# Fitting a nanobody to a Microbacterium SnoaL-like protein

This site on the SnoaL-like protein from Microbacterium poses a mixed chemical problem. Aromatic and aliphatic side chains from helices and strands lie among arginines and acidic residues, so a binder has to cover greasy surface without burying charges that have no partner.

Target sequence: MTASETLARYIAATNTHDFDEVQQLLDASAVYYFGDATCAGLAAVRAYFERTWALIPDEDYGAEDITWVVDAADAAVAVYTYRWSGHIDGQTRSGSGRATNVFHRTDSGWRLVHEHLSAGSAEEAGAGSDGDDICHSDR

Starting nanobody (VHH): EVQLVESGGGLVQAGGSLRLFCAASGFDVGDYIMAWLRQAPGKRREWVALIIGFVRIDYADSVKDRFTISRDNAKNTVSLQMNSLKPEDTAIYFCARLGKDDTDLWGQGTQVTVSS

Backbone model:
Amino acid sequence: MTASETLARYIAATNTHDFDEVQQLLDASAVYYFGDATCAGLAAVRAYFERTWALIPDEDYGAEDITWVVDAADAAVAVYTYRWSGHIDGQTRSGSGRATNVFHRTDSGWRLVHEHLSAGSAEEAGAGSDGDDICHSDR
Amino acid sequence: EVQLVESGGGLVQAGGSLRLFCAASGFDVGDYIMAWLRQAPGKRREWVALIIGFVRIDYADSVKDRFTISRDNAKNTVSLQMNSLKPEDTAIYFCARLGKDDTDLWGQGTQVTVSS
């Protein structure tokens, strides 16, 4: 199984809304960052996933525009646009942001060791990969 | 006691920027769906932006790419950065916590006035 196939399985597992499925793809010491918040270790990561699913019971989560910025024998790093959708108070809601996933290979397969999610800025939608080396640096 | 207190409203010229703050007490904003809504004179209240937990965010089409909702976990606040403001953005802006079927906690609102 490749790192790319492992990322696809991680997204599929996330959409089962069953953390026991997600946990099989995580390193035991996995760390998640969300702006100024941190979830470190499986108990904290489980709480994050289960709270999210409680707030958006029909959430569908996806990864788009995946780029592998490291693709080595024992380490891989993907960056991508994460997308979510679901219903809140009877209304369809959806959004996107940026994700980084860090994987390492073990004897039992690839494991996710780190995830960083950030919501995009108000200007992110107007600048894209079609704009050469554009940086949104005024922050 | 649980409450929401908005601040940061004011008068600003079109094209300008303003940042609203919502301070929460009695609960952790990271555990809930938090939203900004607004009501202009003579119009229905409309939602503006929401944030679910830490990073699940959605915007009304009319403010997408101009407004940014964010949270500060250490201060237990939700913010709304409003850029490229237009006269049609003039409204009372409300911070809200969404419950199962409806808004279950509501701030008093802060006035934003955008002059042409």
């Amino acid at each position: 199984m490749t790192a790319s196939e492992t990322l696809a399985r991680y997204i599929a597992a996330t959409n089962t809304h069953d953390f026991d499925e997600v946990q099989q793809l995580l390193d035991a010491s996995a760390v998640y960052y969300f702006g100024d918040a941190t979830c470190a270790g499986l108990a904290a990561v489980r709480a994050y996933f289960e709270r999210t699913w409680a707030l958006i019971p029909d959430e569908d989560y996806g990864a788009e525009d995946i780029t592998w910025v490291v693709d080595a024998a024992d380490a891989a790093v993907a960056v991508y646009t994460y997308r979510w959708s679901g219903h809140i108070d009877g209304q369809t809601r959806s959004g996107s942001g940026r994700a980084t996933n860090v994987f390492h290979r073990t004897d039992s397969g690839w494991r996710l060791v780190h995830e960083h999610l950030s919501a995009g800025s108000a200007e992110e939608a107007g600048a894209g990969s079609d704009g050469d080396d554009i940086c949104h640096s005024d922050r | 006691e649980v409450q929401l207190v908005e601040s940061g409203g004011g008068l600003v010229q079109a094209g300008g920027s303003l940042r609203l703050f919502c301070a929460a007490s009695g609960f952790d904003v990271g555990d809930y769906i938090m939203a900004w809504l607004r009501q202009a004179p003579g119009k229905r209240r409309e939602w503006v932006a929401l944030i679910i937990g830490f990073v699940r965010i959605d915007y009304a089409d009319s403010v997408k790419d101009r407004f940014t909702i964010s949270r500060d976990n250490a201060k237990n606040t939700v913010s709304l950065q409003m850029n490229s403001l237009k006269p049609e953005d003039t409204a009372i802006y409300f911070c809200a916590r969404l419950g199962k079927d409806d808004t279950d906690l509501w701030g008093q609102g802060t006035q934003v006035t955008v002059s042409s």

All structures and binding outcomes here are computed predictions, not assay measurements. Numbering is sequential along each chain, with no antibody scheme, and residues belong to the binder unless marked as the target's. Each step mutates the template, meaning the best design so far.

## CDR1 and the target's helical edge

Step 1 is I33->Y + D102->T. In CDR1, I33 rests against target L55 and I88, while D102 in CDR3 has no lasting contact. Grafting the pair onto the template greatly loosens its predicted grip. No reliable pose emerges, so it is only an inference that tyrosine is too bulky for the isoleucine's place.

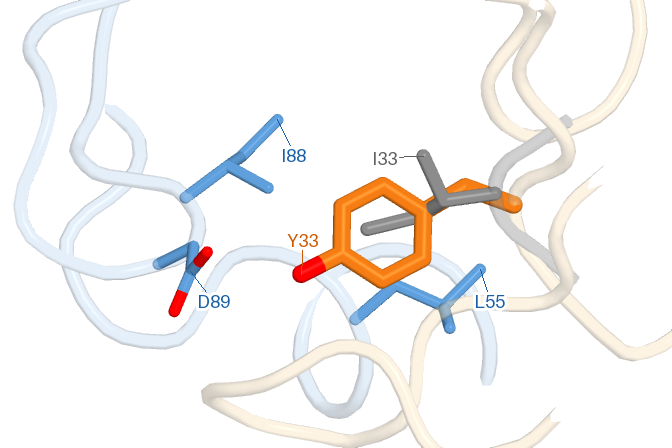
I33->Y beside target L55, I88 and D89, with the old side chain gray, the new one orange and target residues blue. Each close-up shows one of several predicted models, with close polar atoms joined by dashes; the discussion ignores those that don't recur across predictions.

Step 2, D31->S + I33->F, changes that same isoleucine and the CDR1 aspartate lying against target R51. Judged against the template, the modelled hold is far looser. Again the complex cannot be placed with confidence. A ring at 33 is the common suspect, though removing an acid near the arginine may also matter.

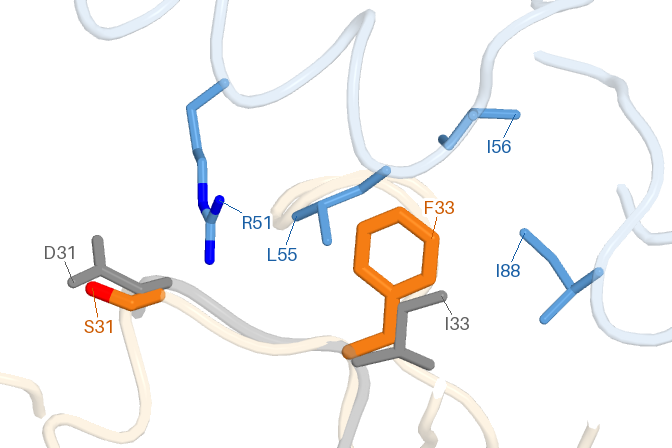
D31->S + I33->F laid onto the template's pose, with target R51, L55, I56 and I88.

## CDR2 and its neighbors

Step 3 brings L50->F + R56->L into CDR2. L50 touches target R93, while R56 forms a salt bridge with target E59, hydrogen-bonds to target Y48 and lies along target I56, Y61 and W84. With both mutations introduced, the predicted complex is much weaker. There is no dependable pose, but leucine cannot supply arginine's polar interactions, which probably accounts for part of the loss.

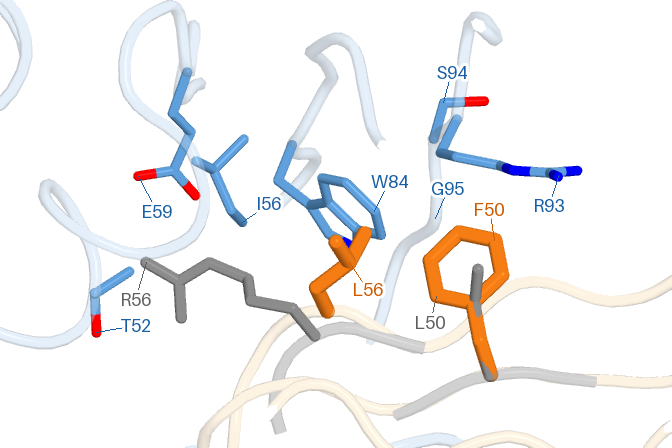
L50->F + R56->L overlaid on the template's pose, near target I56, E59, W84 and R93.

Step 4 is Y32->H + D58->E. Y32 in CDR1 grazes target L55, and D58 in CDR2 sits against target S94, hydrogen-bonding to its backbone. The thing to know about this pair is that it weakens the computed interaction. Yet E58 keeps the hydrogen bond and adds a salt bridge to target R93, while T68 and Q81 reach target S121 and E123, respectively. H32 still grazes the same leucine. These contacts do not explain the loss.

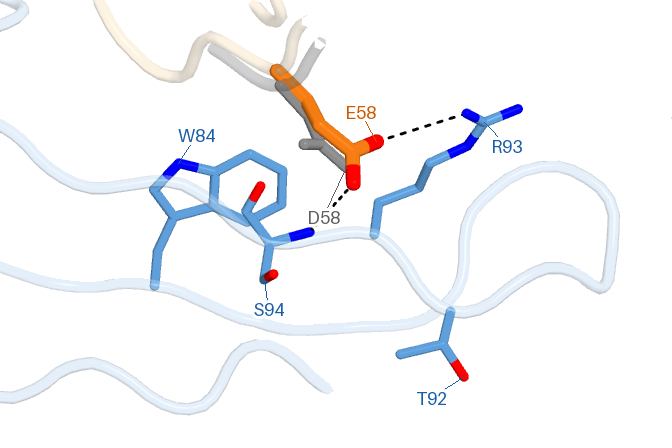
D58->E with target W84, T92, R93 and S94.

Step 5, Y32->D + G53->F, replaces two residues that only brush target L55. The predicted verdict is detrimental. D32 gains a salt bridge to target R51, and F53 lies against target Y48, R51 and L55. The added contacts may come at a cost in loop shape, since glycine allows backbone angles that phenylalanine resists, but neither mutation is tested alone.

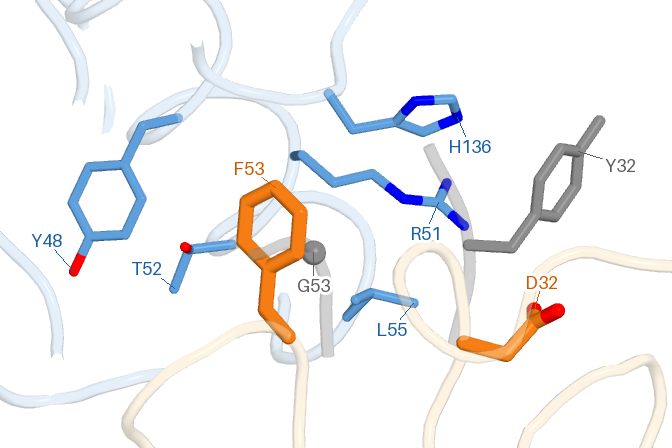
Y32->D + G53->F near target Y48, R51, T52 and L55.

Step 6 is I52->W + D58->Y. In CDR2, I52 nestles among target L55, I56, W84 and I88, and D58 holds the backbone of target S94. Taken together, the mutations appear to disfavor predicted binding strongly. No trustworthy pose results. Tryptophan plausibly overfills the space around the isoleucine, though tyrosine may share the blame.

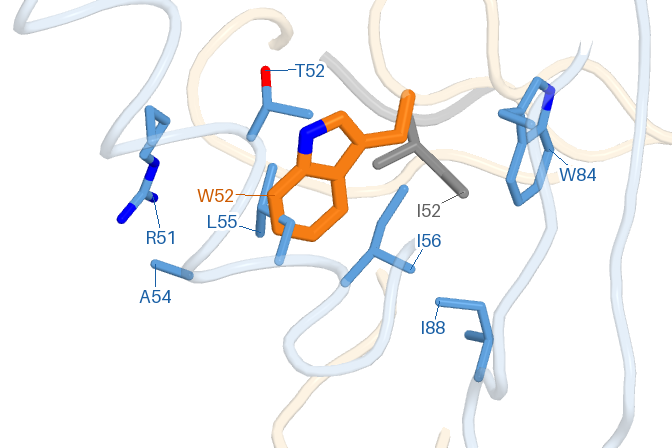
I52->W laid onto the template's pose among target L55, I56, W84 and I88.

Step 7, R56->Y + I57->E, swaps the arginine paired with target E59 and the adjacent isoleucine, which touches target A119. Putting these into the template loosens its modelled grip. Y56 lies against target I56, Y61, Y82 and W84 and hydrogen-bonds to target E59, and E57 still meets target A119. However, the salt bridge is gone, as is the V55 backbone hydrogen bond to target Y82. Aromatic packing apparently does not make up for them.

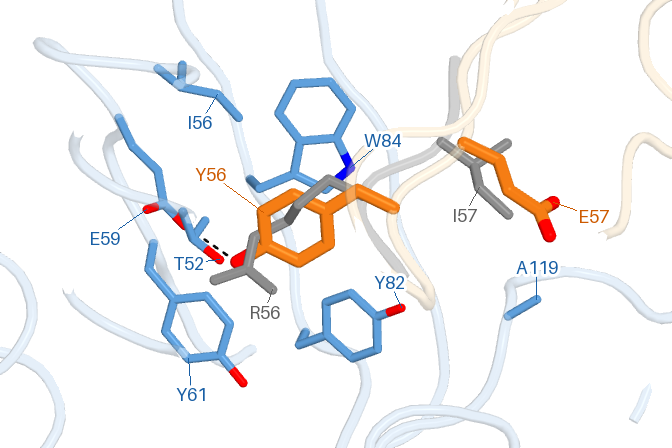
R56->Y + I57->E with target E59, Y61, Y82, W84 and A119.

Step 8 is D31->G + L50->R, at positions touching target R51 and R93, respectively. Compared with the template, the variant's predicted hold is much looser. Its pose is uncertain, but charge offers a possible reason: an acid disappears beside one target arginine and a positive charge arrives beside the other.

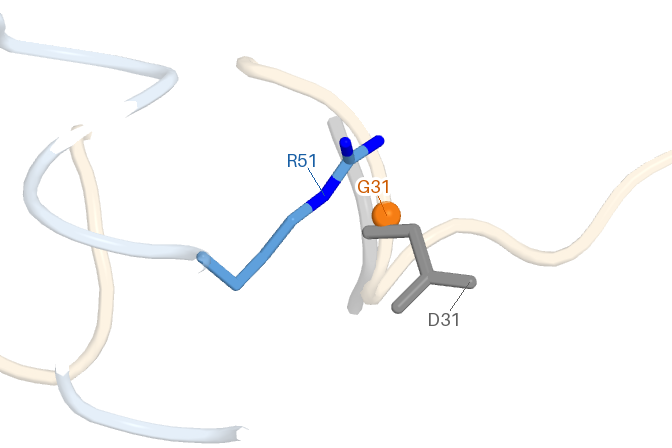
D31->G overlaid on the template's pose beside target R51.

Step 9 is F54->M + D101->I. F54 in CDR2 leans on target F34, A37 and Y48, while D101 in CDR3 has no steady partner. When these are introduced, the computed complex is about as tight as before, and the template stays. M54 keeps target F34 and Y48, I101 finds no partner, and I33 slips off target L55. The ring at 54 seems dispensable.

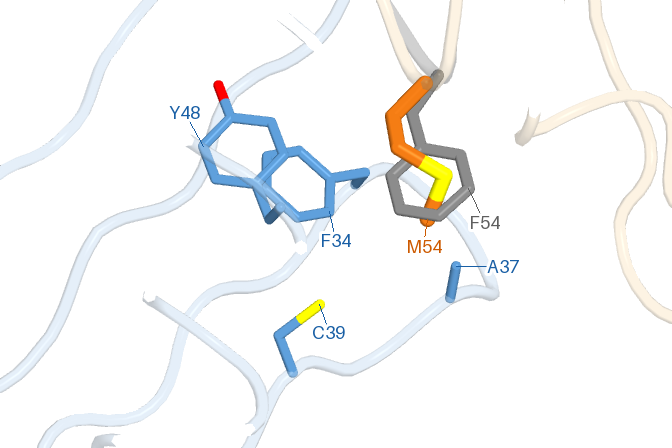
F54->M with target F34, A37, C39 and Y48.

Step 10, I33->M + F54->I, changes that same ring and the isoleucine against target L55 and I88. This combination weakens the predicted interaction. M33 retains only target I88 and I54 only target F34. Elsewhere, R56 gains target T52 and I57 loses target A119. Thinner packing on the target's helix may contribute, but the two mutations cannot be separated.

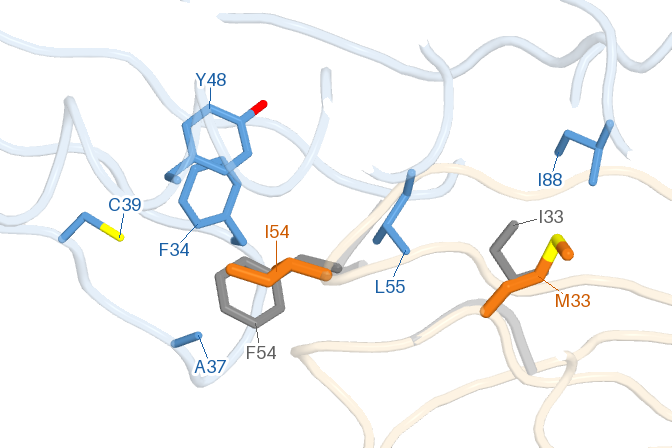
I33->M + F54->I near target F34, Y48, L55 and I88.

Step 11 is L50->F + F54->M, replacing the leucine against target R93 and the ring against target F34, A37 and Y48. The computed verdict is unfavorable. F50 still touches target R93, and M54 has the same partners as in step 9. Since methionine is tolerated in that step, suspicion falls on the larger residue at 50, although its contacts show no obvious fault.

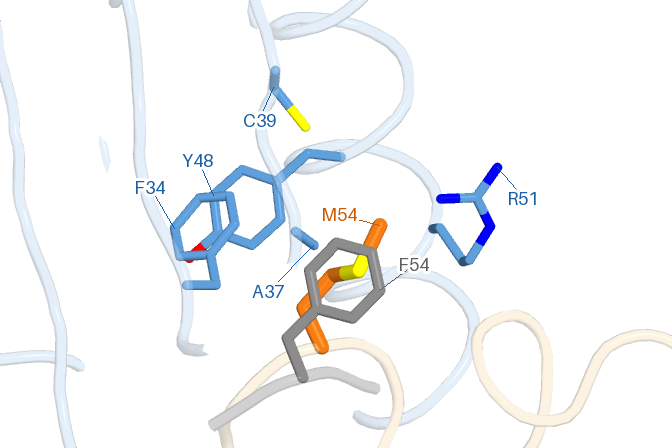
F54->M beside target F34, A37, Y48 and R51.

Step 12, I52->W + D101->Y, alters the isoleucine among target L55, I56, W84 and I88, plus a CDR3 residue without regular contact. As a pair, they appear strongly unfavorable to modelled binding. As in step 6, no convincing pose forms. Seeing this with a different companion mutation strengthens the inference that tryptophan is too large for position 52.

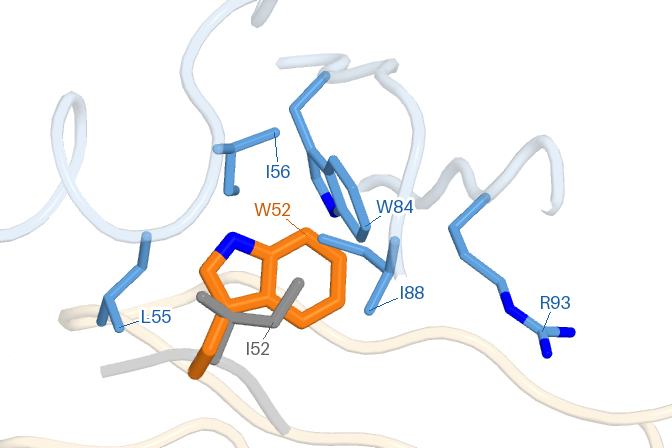
I52->W superimposed on the template's pose, with target L55, I56, W84, I88 and R93.

Step 13 is I52->T + R56->K, changing the same enclosed isoleucine and the partner of target E59. Grafted onto the template, they loosen the predicted grip sharply. The pose shifts, L50 meets target I88, and T52 merely skims target I56. K56 keeps the salt bridge and touches target T52 and W84, but lacks arginine's contacts with target Y48 and Y61. Preserving the charge seems insufficient when the surrounding packing erodes.

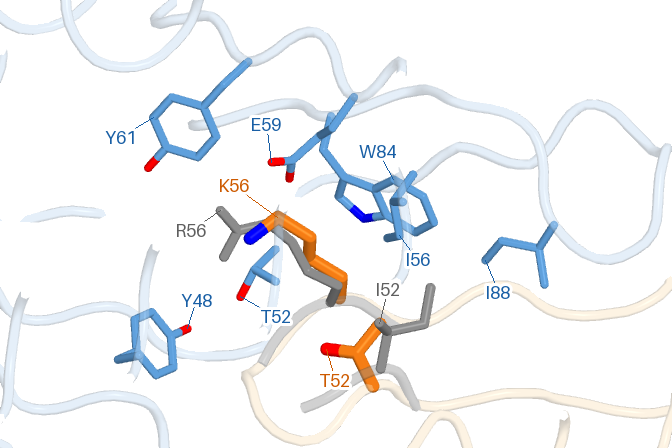
I52->T + R56->K with target Y48, T52, I56, E59, W84 and I88.

## CDR3 alongside the other loops

Step 14 is F54->A + L98->R. F54 lies against target F34, A37 and Y48, and L98 in CDR3 just reaches target I88. Judged against the template, the predicted hold is firmer, so this variant becomes the new template. R98 settles against target I88 and D89, forming a salt bridge with the latter, while A54 makes only glancing contacts. R56 now presses on target T52 and E59, giving up target I56 and its hydrogen bond to target Y48, and I52 loses target I88. The new charge pair is a plausible driver, but the smaller residue at 54 may also help CDR2 resettle.

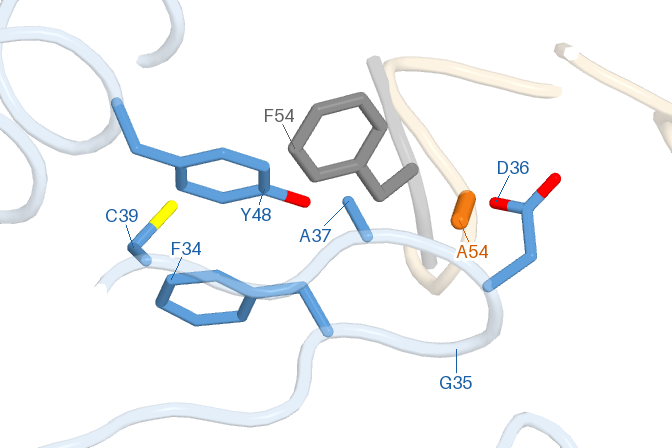
F54->A with target F34, G35, D36, A37 and Y48.

Step 15, K100->Y + D104->Y, changes two CDR3 residues with no persistent target contact. With the tyrosines in place, the modelled complex is tighter, and both are carried forward. Y100 covers target A54 and L55, while Y104 touches target D89 and hydrogen-bonds to it. Either could be responsible: one puts a ring on nonpolar helix surface, and the other replaces an acid with a hydrogen-bond donor near a target carboxylate.

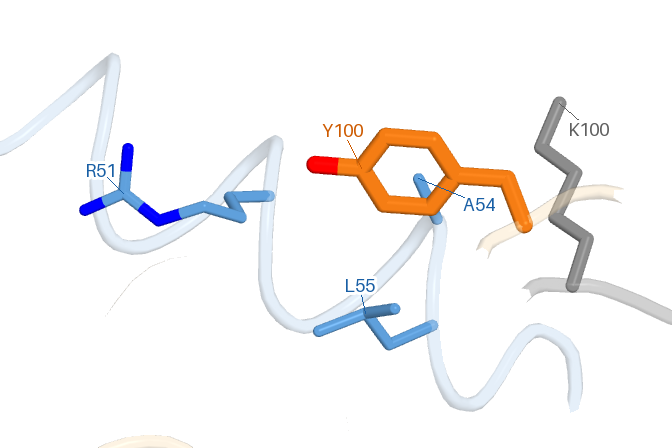
K100->Y beside target R51, A54 and L55.

Step 16 is I33->F + R98->N. I33 contacts target L55 and I88, and R98 contacts target I88 and pairs with target D89. These mutations greatly weaken the expected interaction. N98 scarcely reaches target D89, and F33 keeps only target I88. Meanwhile I52 regains target I88 and D58 loses a contact with target R93. The missing salt bridge and a poorly fitting ring probably both contribute.

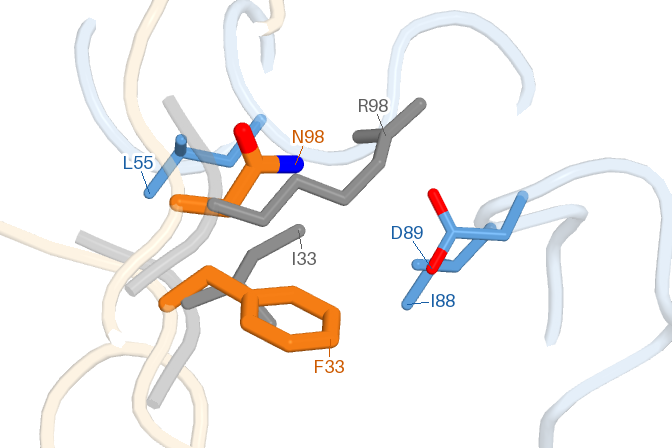
I33->F + R98->N with target L55, I88 and D89.

Step 17 is D31->E + I33->Y. In this template D31 forms a salt bridge with target R51, and I33 still spans target L55 and I88. The modelled verdict is detrimental. E31 touches target R51 without the bridge, Y33 loses target L55, and R56 loses packing against target E59, though A54 gains target F34. Wherever a pose is available, replacing I33 forfeits target L55, suggesting that isoleucine's shape suits this spot.

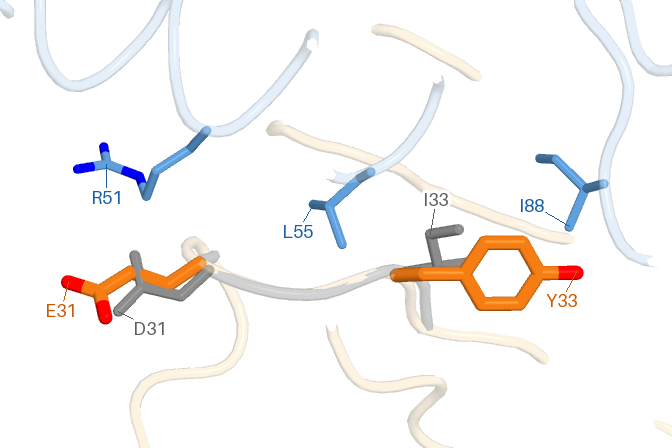
D31->E + I33->Y with target R51, L55 and I88.

Step 18 is D58->E + Y100->H. D58 lies against target R93 and S94, and Y100 against target A54 and L55. Together, the mutations appear to disfavor computed binding. E58 keeps the hydrogen bond to target S94 and again bridges to target R93, but H100 hardly meets the helix. Backbone hydrogen bonds from G53 to target Y48 and from N73 to target D36 disappear, while A54 gains one to target Y48 and touches target F34. Reduced helix coverage may hurt, and step 4 also casts doubt on glutamate at 58.

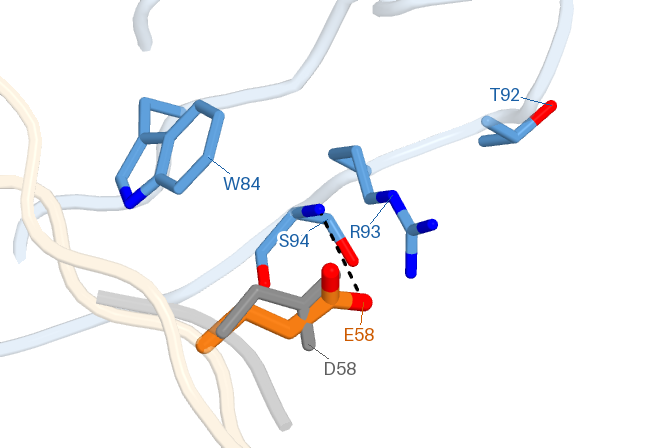
D58->E beside target W84, T92, R93 and S94.

## The interface as a whole

The best design carries F54->A + L98->R + K100->Y + D104->Y, from steps 14 and 15. It is predicted to bind far better than the starting nanobody, with a confidently modelled interface.

Final sequence: EVQLVESGGGLVQAGGSLRLFCAASGFDVGDYIMAWLRQAPGKRREWVALIIGAVRIDYADSVKDRFTISRDNAKNTVSLQMNSLKPEDTAIYFCARRGYDDTYLWGQGTQVTVSS

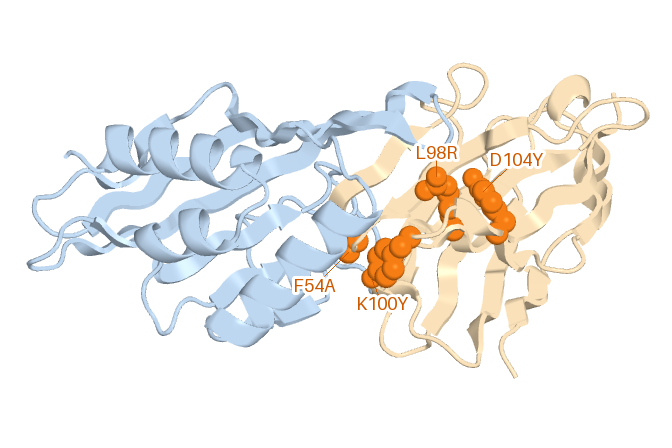
The final complex, with the target pale blue, the binder pale orange and side chains that differ from the start as orange spheres.

The predictions favor a core of medium-sized aliphatic side chains: I33 against target L55 and I88, L50 against target W84 and R93, I52 against target L55 and I56, and V55 against target F34 and L117. Around it they favor matched charges, with D31, R56, R71 and R98 pairing with target R51, E59, D36 and D89, respectively. D58 holds the backbone of target S94, and small residues serve at 53 and 54. In CDR3, the favored tyrosines at 100 and 104 cover the target's helix and hydrogen-bond to target D89.

The predictions argue against aromatics at 33, 50, 52 and 53, a positive charge at 50, a small polar residue at 52, and replacing R56, D58 or R98, although all of this rests on paired mutations. An extra salt bridge is no guarantee of better predicted binding. The favored designs leave the core residues in place and give loosely engaged CDR3 positions side chains that match the nearby target surface.